# Nanobody replacements against a bacterial peptidase A2 domain

A lysine in a helical stretch of the target stands out at a site otherwise made largely of hydrophobic and aromatic side chains. The target is a bacterial peptidase A2 domain-containing protein, and the binder is a 114-residue nanobody. All structures and outcomes here come from computed predictions, and no affinity has been measured.

Target sequence: MPITDFPFLCLRKNDVERPWLPVRITNPHTRKHIDTYGLIDTGADDCTMPAFLTEQLGHKLENGTAKPVHTAGGLTTAYSHTTTIEIFDIKQNKVIYSIPDKSIDFSEGLNIVLLGVRSFLDNFTLKINYPKRCFSIKNS

Starting nanobody: DVQLQESGGGLVQAGGSLRLSCAASGSTFPILYMGWWRQAPGKEREFVARIFRGGDTDLADSVKGRFTISIDSAENTLALQMNRLKPEDTAVYYCFAKAGGDYWGQGTQVTVSS

Structure prediction before any mutation:
Amino acid sequence: MPITDFPFLCLRKNDVERPWLPVRITNPHTRKHIDTYGLIDTGADDCTMPAFLTEQLGHKLENGTAKPVHTAGGLTTAYSHTTTIEIFDIKQNKVIYSIPDKSIDFSEGLNIVLLGVRSFLDNFTLKINYPKRCFSIKNS
Amino acid sequence: DVQLQESGGGLVQAGGSLRLSCAASGSTFPILYMGWWRQAPGKEREFVARIFRGGDTDLADSVKGRFTISIDSAENTLALQMNRLKPEDTAVYYCFAKAGGDYWGQGTQVTVSS
């Protein structure tokens, strides 16, 4: 069971507490990684990440497959790259679940990691407890 | 990338107190946790204390009850309050942050004399 009753966090000033999940994002070709938070987003069809992550990961952004993406701010271009998403246990400082080699979208219109349905939430049963402000992610 | 600036080290008598500070800047990623490690001459670097984004803390058994770790309201300034200091607390204290990657400060010397 990867995550049980993980508390919502407030990561941005004057924002509300949200279901932020600690994740490791890895380019499997370079083995470079980033440890950060991703927002659990049941309303997102896909996982999408900020384009600026590609510099640290060693993806060459525009070498990925381009596709149009409709956002609240209008039409933009995302670039897909083979990327591994892993659940990171901060206290143990280690990966506790791995979703390797997925096609992940990188967009310049985004400044947070979005953990959507395809390539991430599809792997789990998600429980969100809003009154207690926590969430759980379990293998199904 | 994250820059960590430590301060507050120095010489103190046994039984005294010091407060270490660490300012974090330049981070493009949320800080997952911050903490303090220390290294005495001839010994390996050892964990002292850390504080997680949610406020939970871990302290090494050797400092429990004497040291307190906190982040101020800015959430980018880490503090370590060290009370009832002992000569065995003498070490270089390193600030650490996990934020995208792993980042270490340059270290600050704490010397406890009897």

Numbering runs sequentially along each chain, without an antibody scheme. Target residues are always marked as such, and all others belong to the binder. The site spans target helices (F52, L53, Q56, I90, K91), a strand (I34 to Y37) and a loop (L9, L11).

## 1. K98->N

K98 in CDR3 forms a salt bridge with target D35 and packs against target F88, with the like-charged target R24 nearby. After K98->N, the modelled interface is much less stable, and the starting design stays.

The nanobody shifts to a different pose, where N98 only grazes target L9. A short, neutral amide probably cannot supply the charge and reach of lysine.

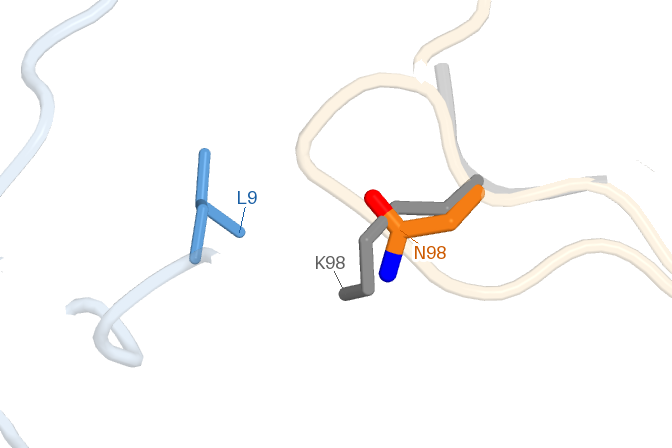
K98->N near target L9, with the old binder laid onto the new pose, the old side chain in gray, the new in orange and target residues in blue. Each close-up shows one of several predicted models, with close polar atoms joined by dashes; only those that persist from model to model count as bonds in the text.

## 2. F29->Y and R53->N

F29 in CDR1 rests against target I34, F52 and L53, while R53 in CDR2 lies on target L9 and L11. Together, the replacements are predicted to make the binder superior to the starting design, and both carry forward.

Each keeps its packing and adds a hydrogen bond: Y29 to target Q56, and N53 to target Y37. Polar groups at the rim of a hydrophobic patch may explain the gain, though the two effects cannot be separated.

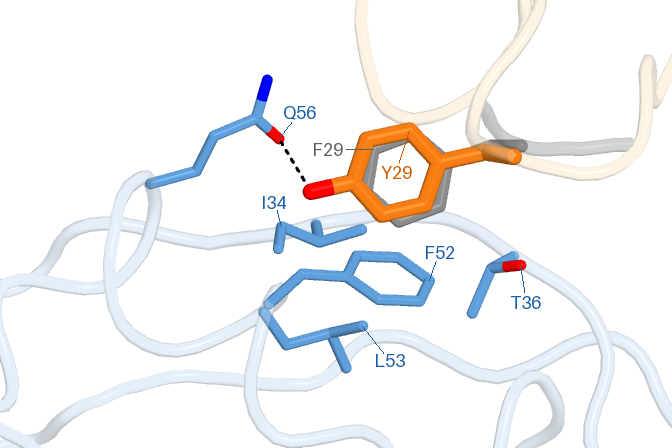
F29->Y with target I34, T36, F52, L53 and Q56.

## 3. D56->L and K98->Y

D56 in CDR2 pairs with target K91, and K98 with target D35. The replacements are expected to lower affinity sharply, so design 2 remains the best so far.

No reliable pose emerges. Removing two salt bridges at once is a likely cause, with the share of each unknown.

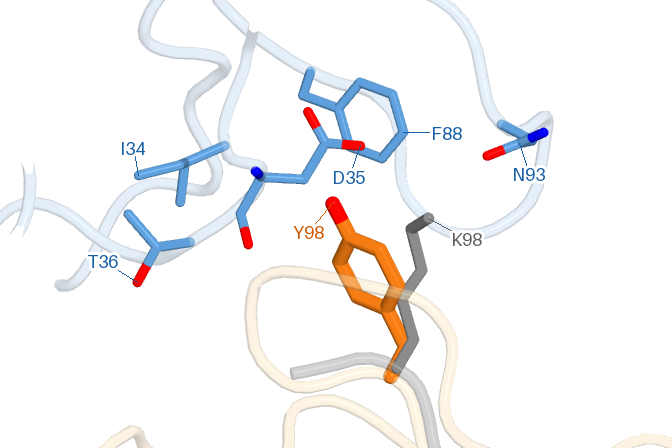
K98->Y laid onto the earlier pose, near target I34, D35, T36 and F88.

## 4. N53->R and A99->F

N53 packs against target L9 and L11 and hydrogen-bonds to target Y37, while A99 in CDR3 just brushes target D35. In the prediction, this pair seems to hurt binding badly, and it is dropped.

R53 touches target L11 and Y37 without the hydrogen bond, and F99 finds no consistent partner. The lost bond or a poorly accommodated ring could be responsible.

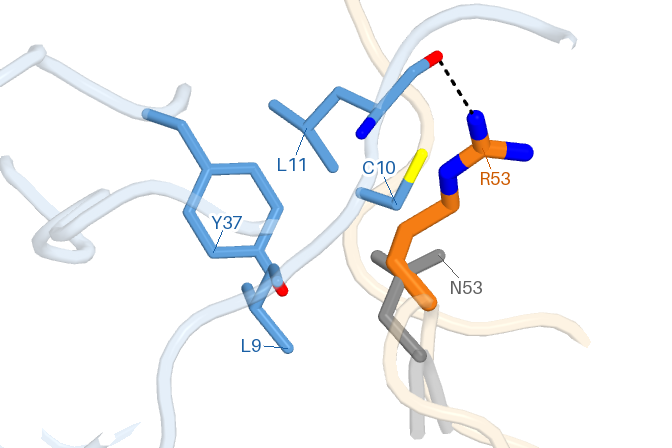
N53->R with target L9, C10, L11 and Y37.

## 5. L32->D

L32 in CDR1 sits among target D35, T36, Y37, F88 and I90. For the L32->D variant, computed binding is far worse, and leucine stays.

The model cannot place the binder with confidence. A carboxylate here would probably give up water for a largely nonpolar setting, while also facing the negative charge of target D35.

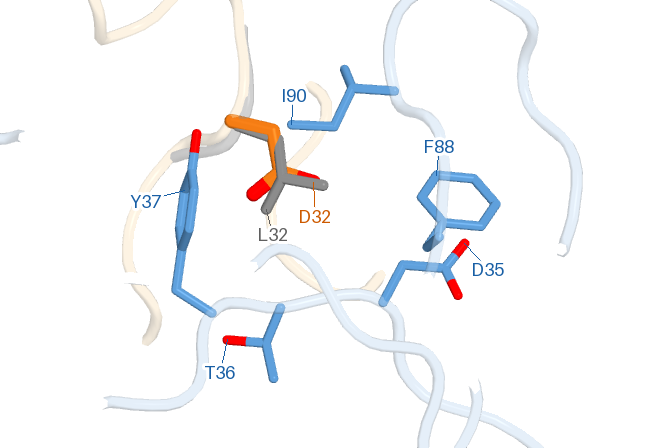
L32->D laid onto the earlier pose, among target D35, T36, Y37, F88 and I90.

## 6. Y29->M and K98->F

Y29 covers target I34, F52 and L53 and hydrogen-bonds to target Q56, while K98 contacts target D35 and F88. The variant loses much of its predicted affinity and is set aside.

Its pose is uncertain. Every design lacking K98 has fared poorly so far, which points to the missing charge, although M29 may contribute.

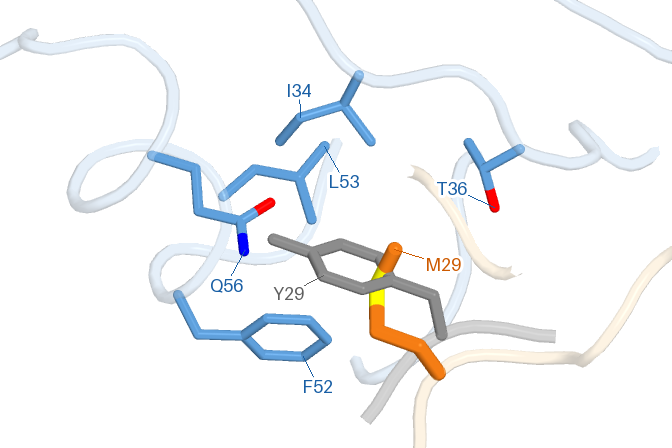
Y29->M laid onto the earlier pose, near target I34, F52, L53 and Q56.

## 7. Y29->Q and L32->M

Y29 lies between target I34 and the helix bearing target F52, L53 and Q56, and L32 reaches from the target strand to target F88 and I90. With both replaced, the modelled interface is about as stable as before, and design 2 keeps its place.

Q29 touches target L53 and hydrogen-bonds to target T36. M32 keeps most of leucine's partners, trading target F88 for target P22, while N53 loses its contacts with target L9 and Y37. Methionine plausibly preserves the nonpolar filling, and the new bond may offset the losses.

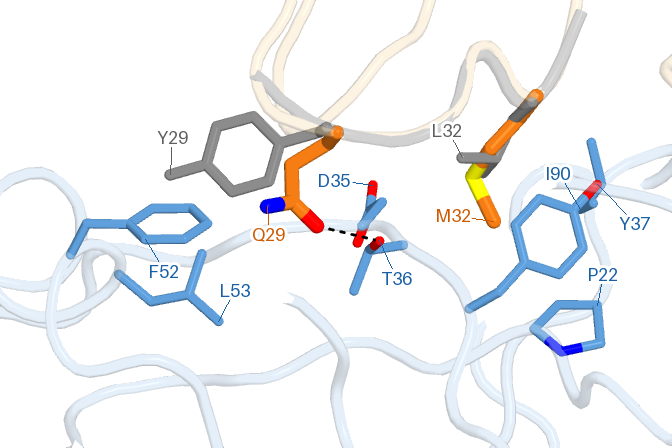
L32->M and Y29->Q with target P22, D35, T36, Y37, F52, L53 and I90.

## 8. Y29->W and N53->K

Y29 and N53 both pack against the target, with hydrogen bonds to target Q56 and Y37 respectively. These replacements presumably leave the binder far inferior to the best design so far in predicted binding, and neither is kept.

W29 touches only target F52 and L53, and K53 packs against target L9, L11 and Y37. Both hydrogen bonds disappear, as does the contact of L32 with target F88. The larger side chains may fit less well, but neither can be singled out.

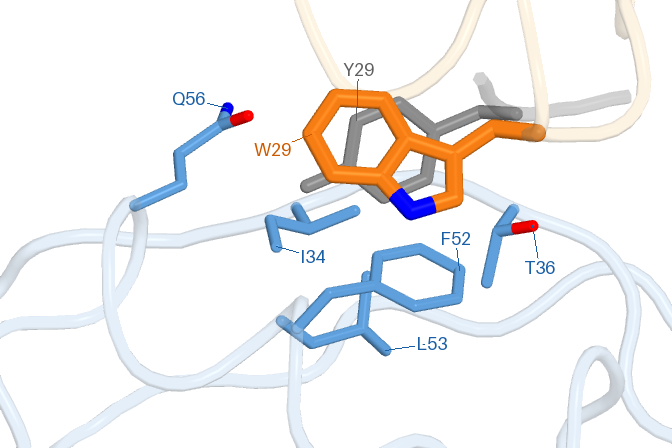
Y29->W with target I34, T36, F52, L53 and Q56.

## 9. Y33->L

Y33 in CDR1 leans on target I90. Y33->L is expected to raise affinity, and this becomes the best design so far.

L33 keeps that contact, and R50 in CDR2 now packs against target K91. However, L32 loses target F88, and N53 loses target L9 and its bond to target Y37. These contacts do not clearly explain the gain.

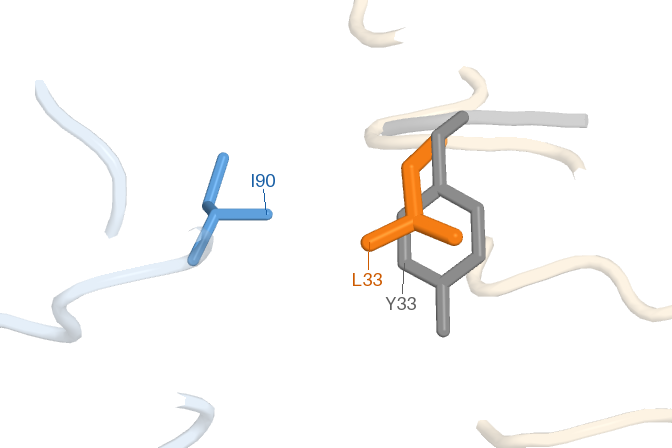
Y33->L beside target I90.

## 10. G100->N

G100 in CDR3 makes a backbone-to-backbone hydrogen bond with target D35. The replacement seems to hurt modelled binding severely, so design 9 stands.

N100 gives up that bond and engages target Q56 through both backbone and side-chain hydrogen bonds. Y29 loses its hold on target Q56, and R50 its packing against target K91. The exchange apparently does not pay in this L33 background.

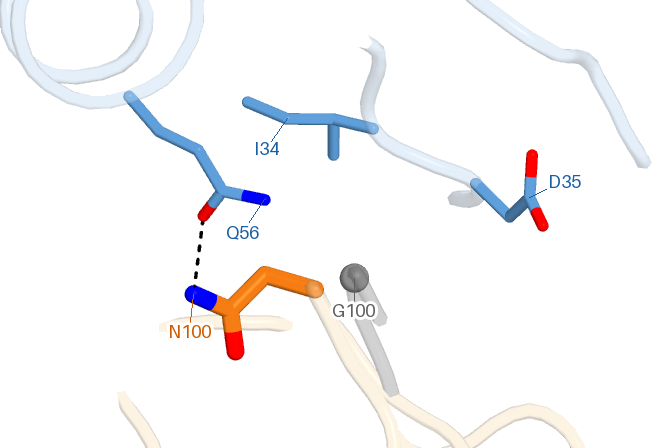
G100->N with target I34, D35 and Q56.

## 11. G100->I and G101->F

G100 bonds to the backbone of target D35, and its neighbor G101 lightly touches target Q56. For this variant, the interface is predicted to bind far worse, and both glycines stay.

No dependable pose is found. Two bulky hydrophobic side chains may crowd the target strand or restrict the shape of the loop.

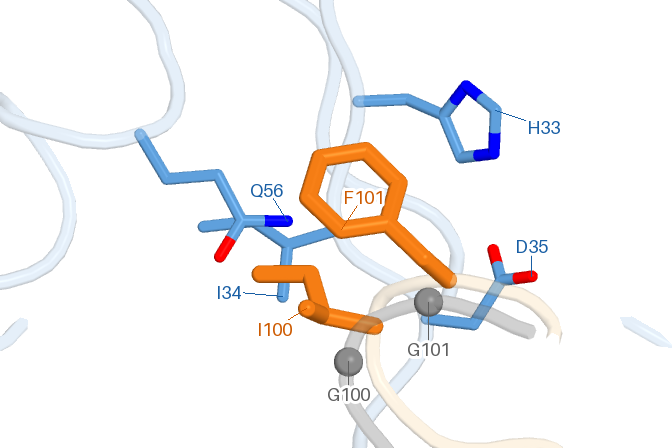
G100->I and G101->F laid onto the earlier pose, near target H33, I34, D35 and Q56.

## 12. L33->Y and G100->N

L33 contacts target I90, and G100 holds the backbone of target D35. The double variant gains predicted affinity and becomes the best design so far.

Y33 packs against target I90, and N100 again takes over target Q56 from Y29. N53 regains target L9, L11 and its bond to target Y37, while P30 loses target L11.

This sequence differs from design 10 only at position 33, and from design 2 only at position 100. N100 therefore appears helpful alongside Y33 but harmful alongside L33, perhaps because the two combinations seat the loops differently.

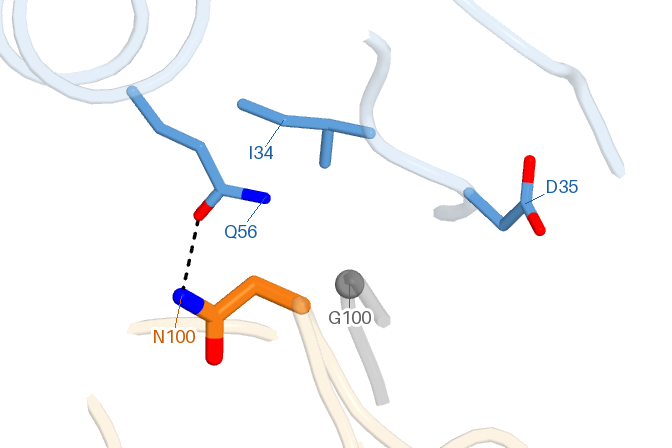
G100->N, made together with L33->Y, shown with target I34, D35 and Q56.

## 13. Y29->F

Y29 now packs against target I34, F52 and L53 without a hydrogen bond. After Y29->F, the computed interface is less stable, and tyrosine is retained.

F29 keeps target F52 and L53 but exchanges target I34 for target T36. The hydroxyl may help position the ring, though the contacts leave the reason unclear.

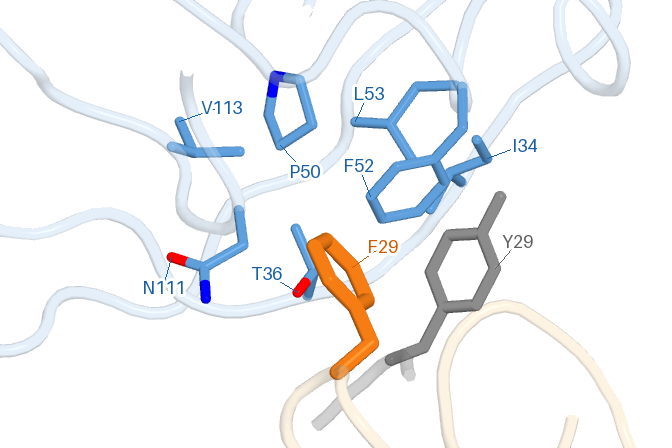
Y29->F with target I34, T36, F52 and L53 among the surrounding residues.

## 14. F52->G

The binder's F52, in CDR2, lies against target I90 and K91. F52->G is predicted to make the binder far inferior to design 12, and it is not kept.

G52 scarcely reaches target Y37 and I90, and R50 loses its hydrogen bond to the backbone of target K91. L32 picks up contacts, but these apparently cannot replace a ring covering the isoleucine and the nonpolar stem of the lysine.

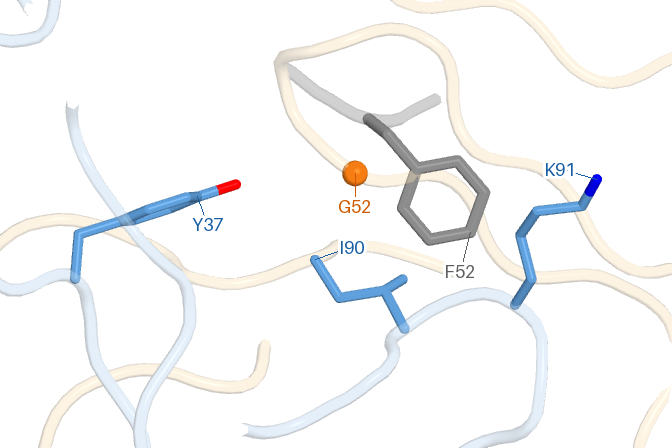
Binder F52->G with target Y37, I90 and K91.

## 15. P30->F and D102->E

P30 in CDR1 only skims target T36 and Y37, and D102 in CDR3 has no stable target contact. The pair is expected to lower affinity, and it is dropped.

F30 spreads across target L11, R12, W20, Y37 and I112, while E102 still has no regular partner. The extra packing does not explain the decline. Losing proline's constraint on CDR1 might, but E102 cannot be excluded.

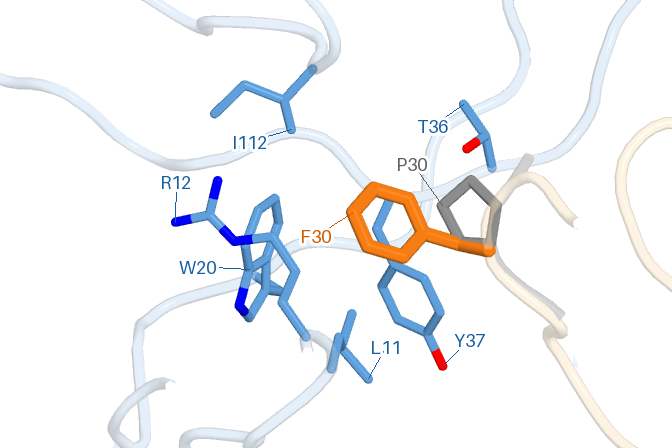
P30->F with target L11, R12, W20, T36, Y37 and I112.

## What the predictions favor

Design 12 is the best overall, carrying F29->Y, R53->N and G100->N. Its predicted binding is far better than at the start, and its interface is modelled with confidence.

Final nanobody: DVQLQESGGGLVQAGGSLRLSCAASGSTYPILYMGWWRQAPGKEREFVARIFNGGDTDLADSVKGRFTISIDSAENTLALQMNRLKPEDTAVYYCFAKANGDYWGQGTQVTVSS

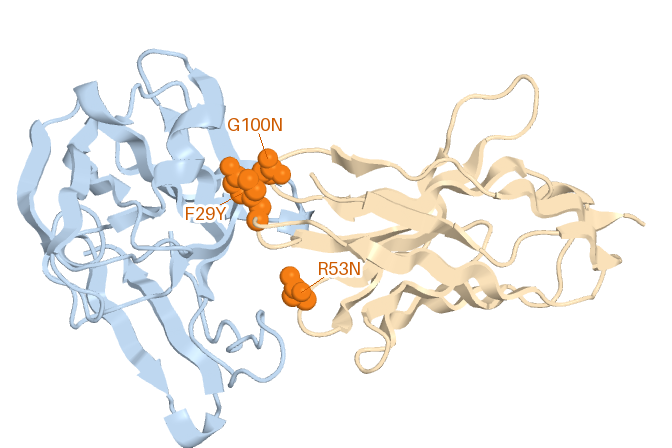
The final complex, with the target in pale blue, the binder in pale orange and side chains that differ from the start as orange spheres.

The predictions favor hydrophobic cover for target I90 from L32, Y33 and the binder's F52, with R50 bonded to the backbone of target K91 and D56 paired with its charge. On target I34, F52 and L53, tyrosine at position 29 does better than phenylalanine. Q29 with M32 is a tolerated pair.

Small amides suit the edges: N53 by target L9, L11 and Y37, and N100 at target Q56, provided position 33 is tyrosine. K98 looks worth keeping, since every design without it fares much worse, although it is not among the final contacts.

The predictions disfavor a negative charge at position 32 and removal of the ring at position 52. Designs that add bulky side chains at positions 29, 30 or 99 to 101 also fall behind, though each of these carries two replacements, which leaves the individual causes open.